# Editing a minibinder against a DUF3387 domain-containing protein

The target is a DUF3387 domain-containing protein from Candidatus Bathyarchaeota archaeon.

Target sequence: MKTEEAYRELQQIVTEINEIQRRRKELSDRELSIILPLERAFGKSMQIIESAKNLVSELEKENLLFPGWNQKTDAIKRVGLKVRALIRKIRGLTFEDREQLYKEIIDNLTKVG

Starting binder, the first running best: SSLFDRNSAANELMRDRYYQNARRAARIAQEFHARGNRRVVDIALDLLAEIAEYGGLTPEQRAEFERIIREIRAS

Modelled complex:
Amino acid sequence: MKTEEAYRELQQIVTEINEIQRRRKELSDRELSIILPLERAFGKSMQIIESAKNLVSELEKENLLFPGWNQKTDAIKRVGLKVRALIRKIRGLTFEDREQLYKEIIDNLTKVG
Amino acid sequence: SSLFDRNSAANELMRDRYYQNARRAARIAQEFHARGNRRVVDIALDLLAEIAEYGGLTPEQRAEFERIIREIRAS
């Protein structure tokens, strides 16, 4: 690798980190918990962002994300039912794909609380 | 550090992207260390150290990069 290519690649790394941190300012951690697994599976789209915002809004309006919910098995299960309802609407997924998406989303939501 | 929000829980969501970036920085540091280009090495290691500290990496991933940093800085 040439020295000037190395400088460009290091700058690209900084740019990517700044872009990720900027996105965190525009979307909540709860929204990103859902968006990132969906984007990994399907690529970026405004439909993914809208679906994630709608699910988070629903979870919050129903008070499913109360303080400490991520420490209680029954509370996690209720959140999980809503996540499964979102995933069920997605066509063309195998059982294994659905389980992987569910696991990623619920793990992320539990981490951010 | 100016690149990262210190809230580590949210940084874990981005772990895979940060890990790949850390690998890129580590490869550059190792190559240019072997070539004796101190300036490139210093920049790459500073970036690698920041990602290892704040990038939400697993303990194993962090230890990997911290070892690389120590070995290059010790030589």
């Amino acid at each position: 690798m040439k020295t000037e290519e190395a400088y460009r690649e290091l700058q690209q790394i900084v740019t990517e980190i700044n872009e990720i941190q900027r996105r965190r300012k525009e979307l909540s951690d709860r929204e990103l918990s859902i968006i990132l697994p969906l984007e990994r599976a399907f690529g970026k789209s405004m439909q993914i962002i809208e679906s994630a915002k709608n699910l988070v809004s629903e979870l919050e309006k129903e008070n499913l994300l109360f303080p400490g919910w991520n420490q209680k098995t029954d509370a996690i299960k209720r959140v999980g039912l809503k996540v499964r309802a979102l995933i069920r609407k997605i066509r063309g997924l195998t059982f294994e794909d659905r389980e992987q998406l569910y696991k990623e989303i619920i793990d992320n939501l539990t981490k951010v609380g | 550090s100016s690149l990262f929000d210190r809230n580590s829980a949210a940084n874990e969501l981005m772990r895979d992207r940060y890990y790949q970036n850390a690998r890129r920085a580590a490869r550059i540091a190792q190559e240019f260390h072997a070539r004796g280009n101190r300036r490139v090495v210093d920049i790459a290691l500073d970036l690698l150290a920041e990602i290892a500290e704040y990038g939400g990496l697993t303990p194993e991933q962090r230890a990997e990069f911290e070892r690389i940093i120590r070995e290059i800085r010790a030589s």

Nothing here is measured in a lab; structures and outcomes alike are computed.

## p.Phe4Tyr and p.Tyr18Leu

Are these two edits worth making?

Prediction: Probably not; binding falls. Both binder positions, in helix 1, lose their packing against target Ile17. Leucine still reaches target Ile20 but has no hydroxyl to keep the hydrogen bond to target Gln21. Either edit could be responsible.

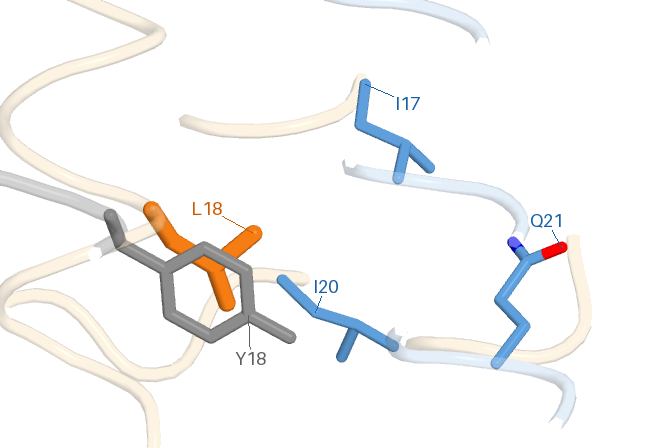
p.Tyr18Leu beside target Ile17, Ile20 and Gln21, with the old side chain gray, the new one orange and the target's residues blue. Here and below, any dashes link polar atoms that lie close in one sampled model; a bond that most other predictions lack is treated as absent in the text.

## p.Asn7Leu and p.Glu12Gly

What does this pair do to binding?

Prediction: It impairs binding severely. Binder Asn7 only grazes target Arg24 and Asp29, and binder Glu12 target Lys111. Neither replacement makes a lasting contact, and the binder shifts position. Glycine may destabilize helix 1.

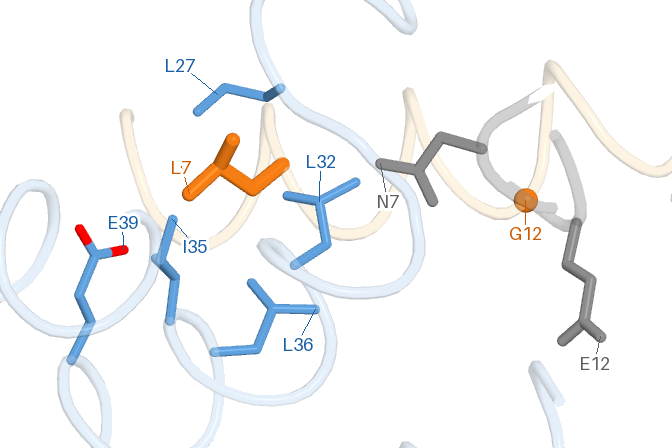
p.Asn7Leu and p.Glu12Gly near target Leu32, Ile35 and Leu36, with the old binder overlaid on the new pose.

## p.Leu3Trp, p.Arg17Asn and p.Glu31Lys

Do these edits undermine what the running best does well?

Prediction: No, the variant keeps pace, though it is not adopted. Binder position 3 trades target Ile17 for Val14 and a backbone hydrogen bond to Gln21. Binder Asn17 still touches target Ile20, while binder Lys31 loses the hydrogen bond to target Met1's backbone.

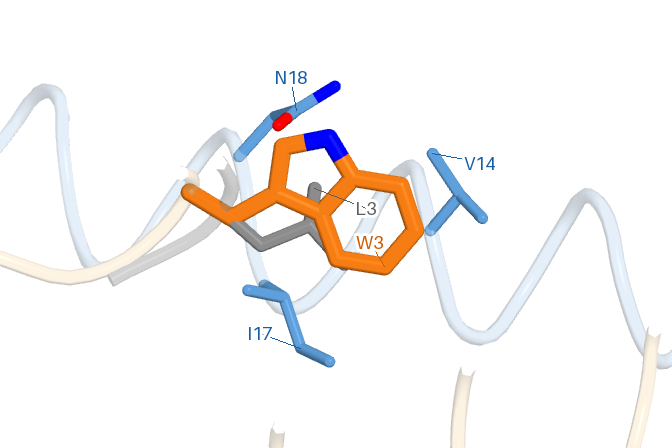
p.Leu3Trp beside target Val14, Ile17 and Asn18.

## p.Leu3Phe and p.Leu13Val

If the running best acquires these edits, which way does binding move?

Prediction: Downward, most likely. Binder Leu13, in helix 1, rests against target Leu32, Asn108 and Val112. The shorter valine reaches only Asn108, probably leaving hydrophobic surface uncovered. Binder position 3 also loses target Ile17.

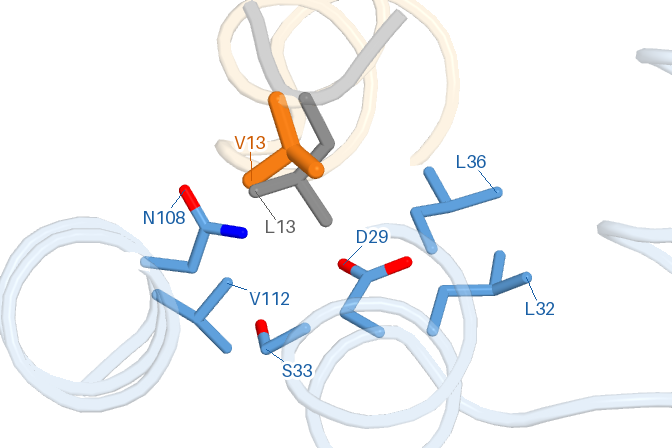
p.Leu13Val among target Leu32, Asn108 and Val112.

## p.Asn21Leu, p.Gln30Glu and p.Val40Ile

Is this trio worth trying?

Prediction: Probably, yes. Binding gains, and this becomes the running best. Binder Leu21 keeps target Ile13 and adds Glu16. In helix 2, binder Ile40 extends from target Tyr7 to Thr3 and Ala6. Binder position 30 stays out of contact, so broader nonpolar packing is the likely cause.

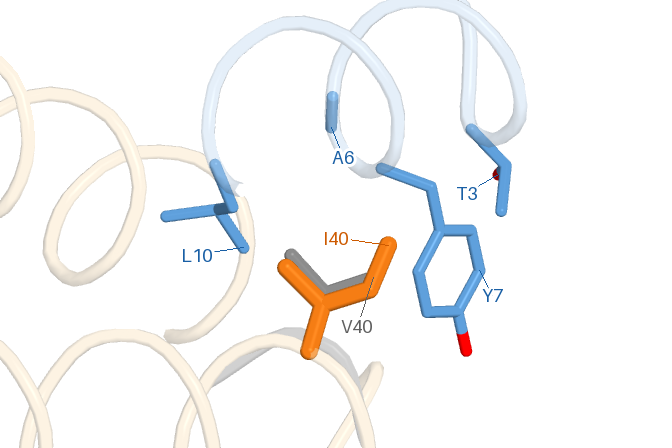
p.Val40Ile beside target Thr3, Ala6, Tyr7 and Leu10.

## p.Met14Phe and p.Arg67Gln

How do these edits affect binding?

Prediction: They enhance it, and both carry forward. Binder Phe14 retains methionine's contacts with target Ile20 and Leu36 and adds Arg24 and Leu32. The broad ring plausibly fills this largely hydrophobic patch better. Binder position 67, in helix 3, has no lasting contact either way.

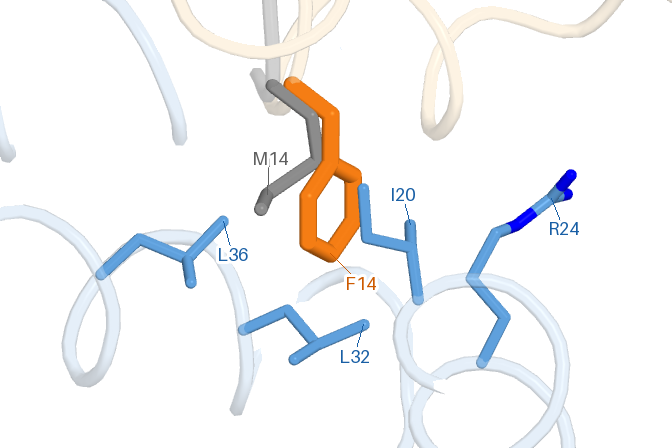
p.Met14Phe among target Ile20, Arg24, Leu32 and Leu36.

## p.Leu13Phe and p.Ala25Leu

Does this pair undercut the running best's strengths?

Prediction: Yes, binding weakens. Binder Phe13 adds target Asp29, Ser33 and Leu36, and binder Leu25 presses on target Ile13, which alanine only brushes. Yet helix 2 loses contacts with target Ala6 and Tyr7. The extra bulk may disturb how the binder sits.

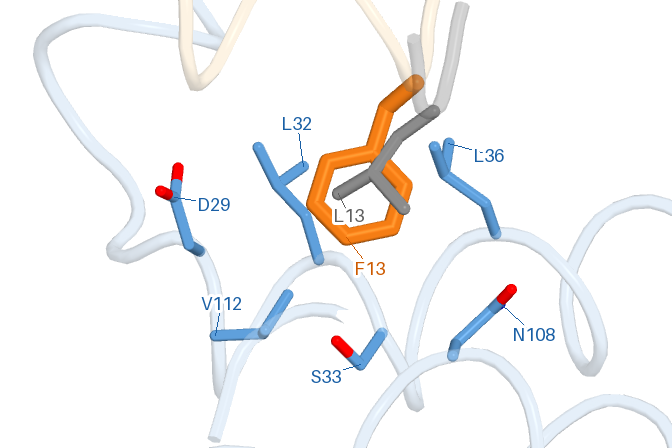
p.Leu13Phe among target Asp29, Leu32, Ser33, Leu36, Asn108 and Val112.

## p.Asp5Glu, p.His33Leu and p.Glu64Arg

Supposing the running best takes these on, where does binding go?

Prediction: Probably nowhere, so the running best stands. Binder Glu5 keeps the backbone hydrogen bond to target Gln21 and adds packing on Arg24. Binder positions 33 and 64 remain off the interface.

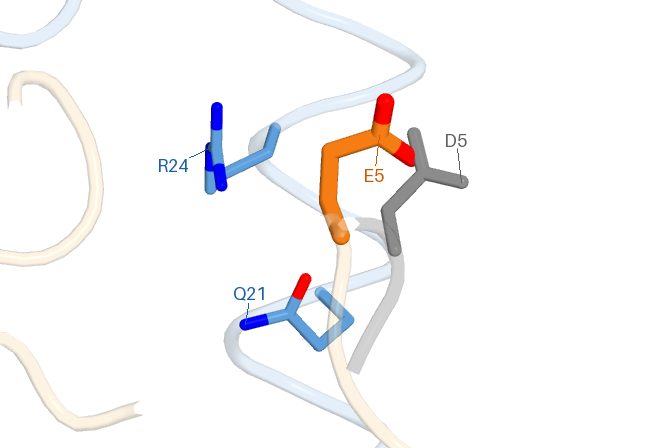
p.Asp5Glu beside target Gln21 and Arg24.

## p.Phe4Thr, p.Arg17His and p.Ile28Trp

Would these three be worthwhile?

Prediction: Not for binding; little changes, and they are set aside. Binder His17 and Trp28 gain hydrogen bonds to target Glu16 and Glu9, respectively. The binder also loses target Leu10 at position 28, Ile17 at position 4, and several contacts with Met1, perhaps cancelling the gains.

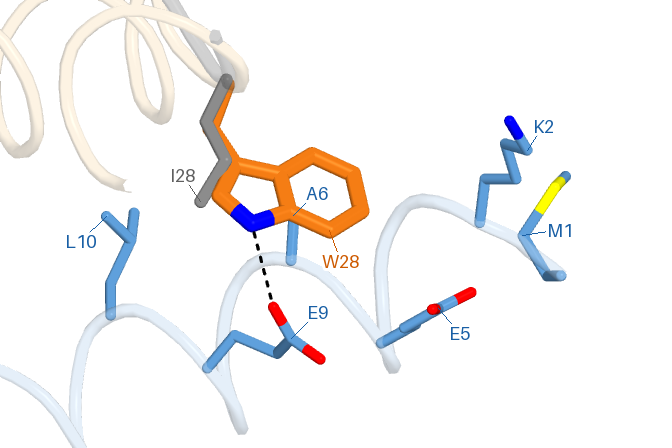
p.Ile28Trp near target Glu5, Ala6, Glu9 and Leu10.

## p.Asp5Glu and p.Asn7Ser

What effect do these edits have on binding?

Prediction: They leave it about unchanged and are not kept. Binder Glu5 exchanges the backbone hydrogen bond to target Gln21 for a salt bridge with Lys25, while binder Ser7 just skims target Arg24. Exposed charge pairs often add little.

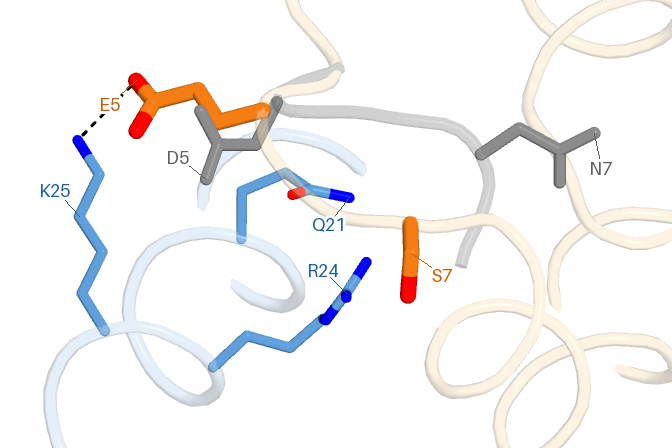
p.Asp5Glu and p.Asn7Ser near target Gln21, Arg24 and Lys25.

## p.Phe4Asp and p.Arg35Val

Do these edits compromise the running best?

Prediction: No, the variant holds level without replacing it. Binder position 4 gives up target Ile17, and binder position 35 its hydrogen bond to target Met1's backbone. Both contacts appear dispensable.

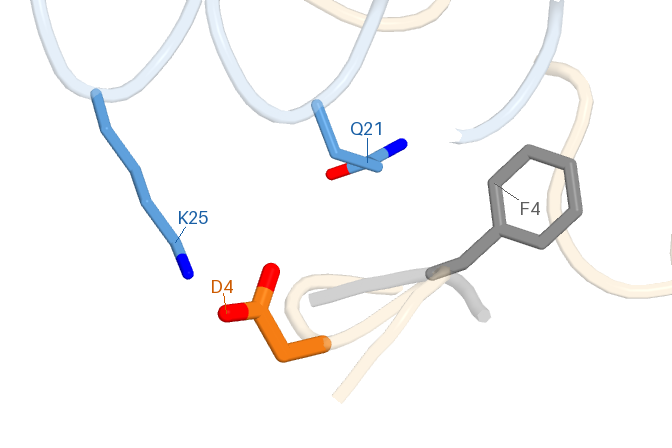
p.Phe4Asp near target Gln21 and Lys25, with the old binder overlaid on the new pose.

## p.Phe4Thr, p.Phe14Met and p.Asp16Glu

With these edits in the running best, which direction would binding take?

Prediction: Most likely down. Restoring binder Met14 forfeits target Arg24 and Leu32. Binder Thr4 loses target Ile17, but that was tolerated earlier, and binder position 16 makes no lasting contact. The missing ring at 14 is the likeliest cause.

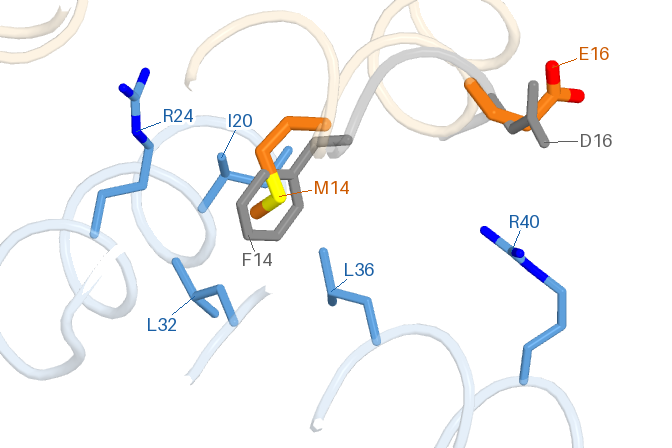
p.Phe14Met and p.Asp16Glu near target Ile20, Arg24, Leu32, Leu36 and Arg40.

## p.Leu13Val and p.Arg17Tyr

Is this combination worth adding?

Prediction: Probably not; binding falls sharply. Binder Val13 again loses target Leu32 and Val112. Binder Tyr17 keeps target Ile20 and gains a hydrogen bond to Glu16. Valine's short reach is a recurring suspect, though tyrosine may share the blame.

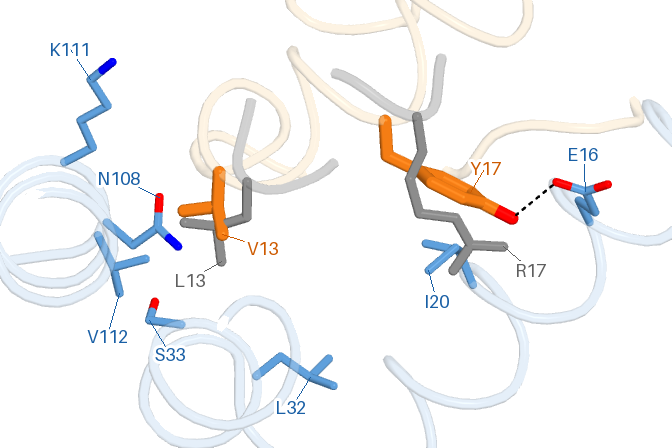
p.Leu13Val and p.Arg17Tyr near target Glu16, Ile20, Leu32, Asn108 and Val112.

## p.Asn11Asp and p.Ile40Met

What happens to binding with this pair?

Prediction: It stays about the same, and neither edit is retained. Binder Asp11 replaces hydrogen bonds to target Gln21 and Arg24 with a salt bridge to Arg24. Binder Met40 still covers target Ala6 and Tyr7 but misses Thr3. Each preserves much of its position's role.

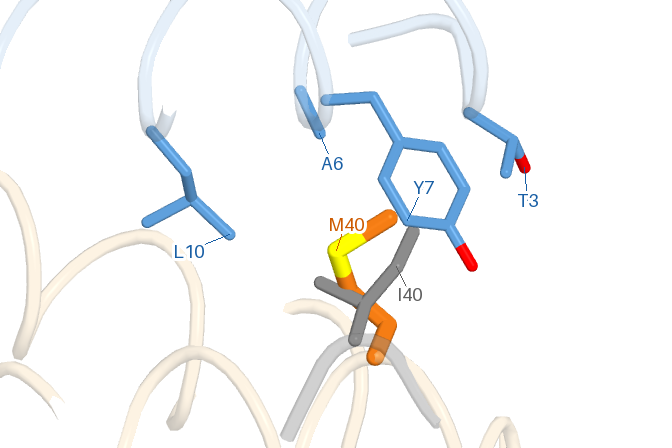
p.Ile40Met beside target Thr3, Ala6, Tyr7 and Leu10.

## p.Leu13Glu and p.Arg35Asn

Do these edits undermine the running best's hold on the target?

Prediction: Yes, badly. Binder Glu13 reaches target Leu36 and forms a salt bridge with Arg40, but abandons Leu32, Asn108 and Val112. Binder Asn35 drops the bond to target Met1, a loss tolerated before. The likely problem is a charge where nonpolar packing is needed.

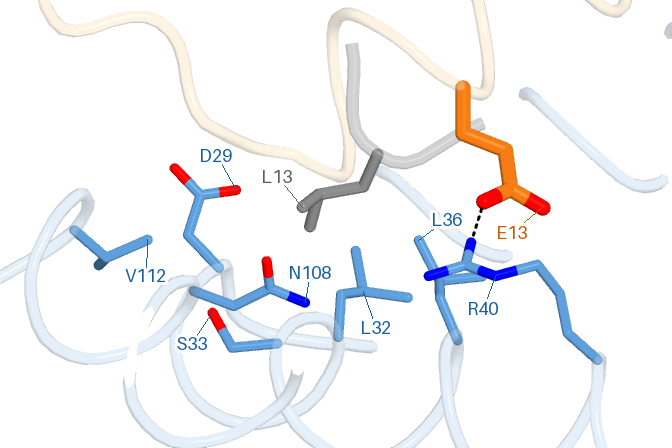
p.Leu13Glu among target Leu32, Leu36, Arg40, Asn108 and Val112.

## p.Leu3Thr, p.Phe4Asn and p.Ser8Arg

If the running best picks up these three, how does binding shift?

Prediction: Hardly at all, so they are left out. Binder positions 3 and 4 both release target Ile17, and binder position 8 stays clear of the target. The hydrophobic tip of helix 1 seems to contribute little.

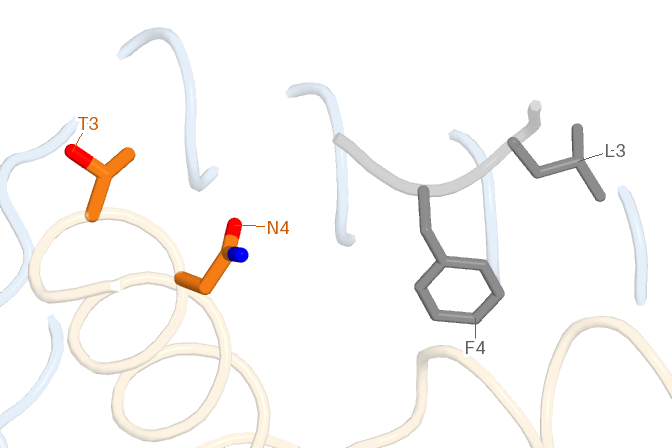
p.Leu3Thr and p.Phe4Asn, with the old binder overlaid on the new pose and no target residue near enough to draw.

## p.Gln20Asp and p.Gly55Pro

Is this pair worth having?

Prediction: Probably, yes. Binding improves, giving a new running best. Neither binder position has a lasting target contact before or after, so direct contacts do not explain it. Proline may stiffen its loop, where neighboring binder Tyr54 gains a hydrogen bond to target Arg24.

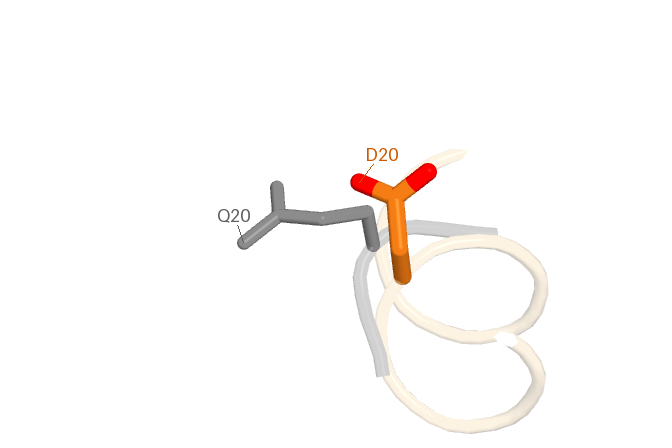
p.Gln20Asp, with no target residue near enough to draw.

## p.Ala10Met and p.Arg17Lys

What do these two edits do to binding?

Prediction: They impair it greatly. Binder Met10 keeps alanine's contact with target Asp29 and adds Leu32. Binder position 17 leaves target Leu36 for Ile20 and a salt bridge with Glu16. The contacts do not explain so large a drop, though methionine may crowd a tight spot.

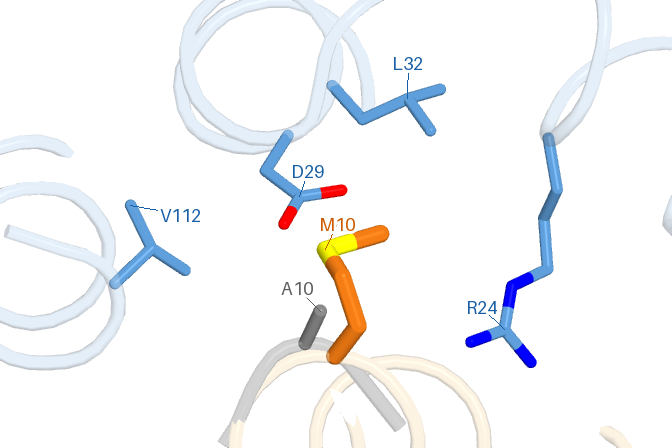
p.Ala10Met near target Arg24, Asp29, Leu32 and Val112.

## The overall best

The best design carries p.Met14Phe, p.Gln20Asp, p.Asn21Leu, p.Gln30Glu, p.Val40Ile, p.Gly55Pro and p.Arg67Gln. It is predicted to bind far better than the start, with a confidently modelled interface.

Final sequence: SSLFDRNSAANELFRDRYYDLARRAARIAEEFHARGNRRIVDIALDLLAEIAEYPGLTPEQRAEFEQIIREIRAS

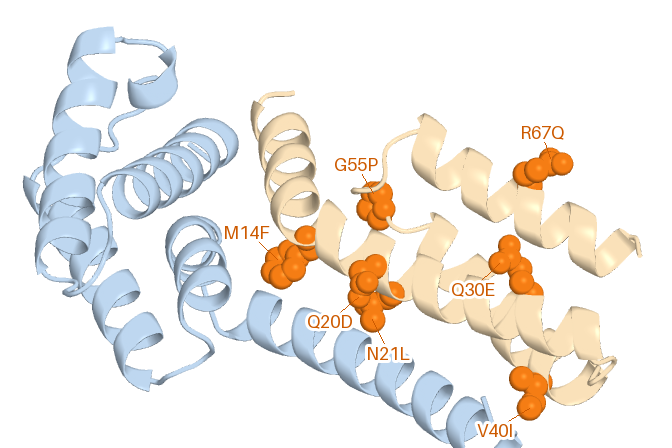
The whole final complex, with the target pale blue, the binder pale orange and side chains that differ from the start as orange spheres.

## What does this target want from a binder?

The predictions favor well-fitted hydrophobic side chains on helices 1 and 2, although edits made together leave individual credit uncertain. Binder position 13 appears to need leucine against target Leu32, Asn108 and Val112, and binder position 14 favors phenylalanine over target Ile20, Arg24, Leu32 and Leu36.

Binder Tyr18, Leu21, Ile28, Phe32, Ile40, Ile43, Leu47 and Ile51 cover the target's helical face from Thr3 to Ile20. Around them, binder Arg24 pairs with target Glu9 and Glu16, binder Glu12 with target Lys111, and binder Asn11 and Tyr54 hydrogen-bond to target Arg24. Proline at binder position 55 may help indirectly, while binder positions 3 to 5 and 35 look permissive.

The predictions argue against valine, phenylalanine or glutamate at binder position 13 and, more tentatively, against glycine at 12, bulk at 10 and leucine at 18. Extra contacts or a new salt bridge are no guarantee of better predicted binding.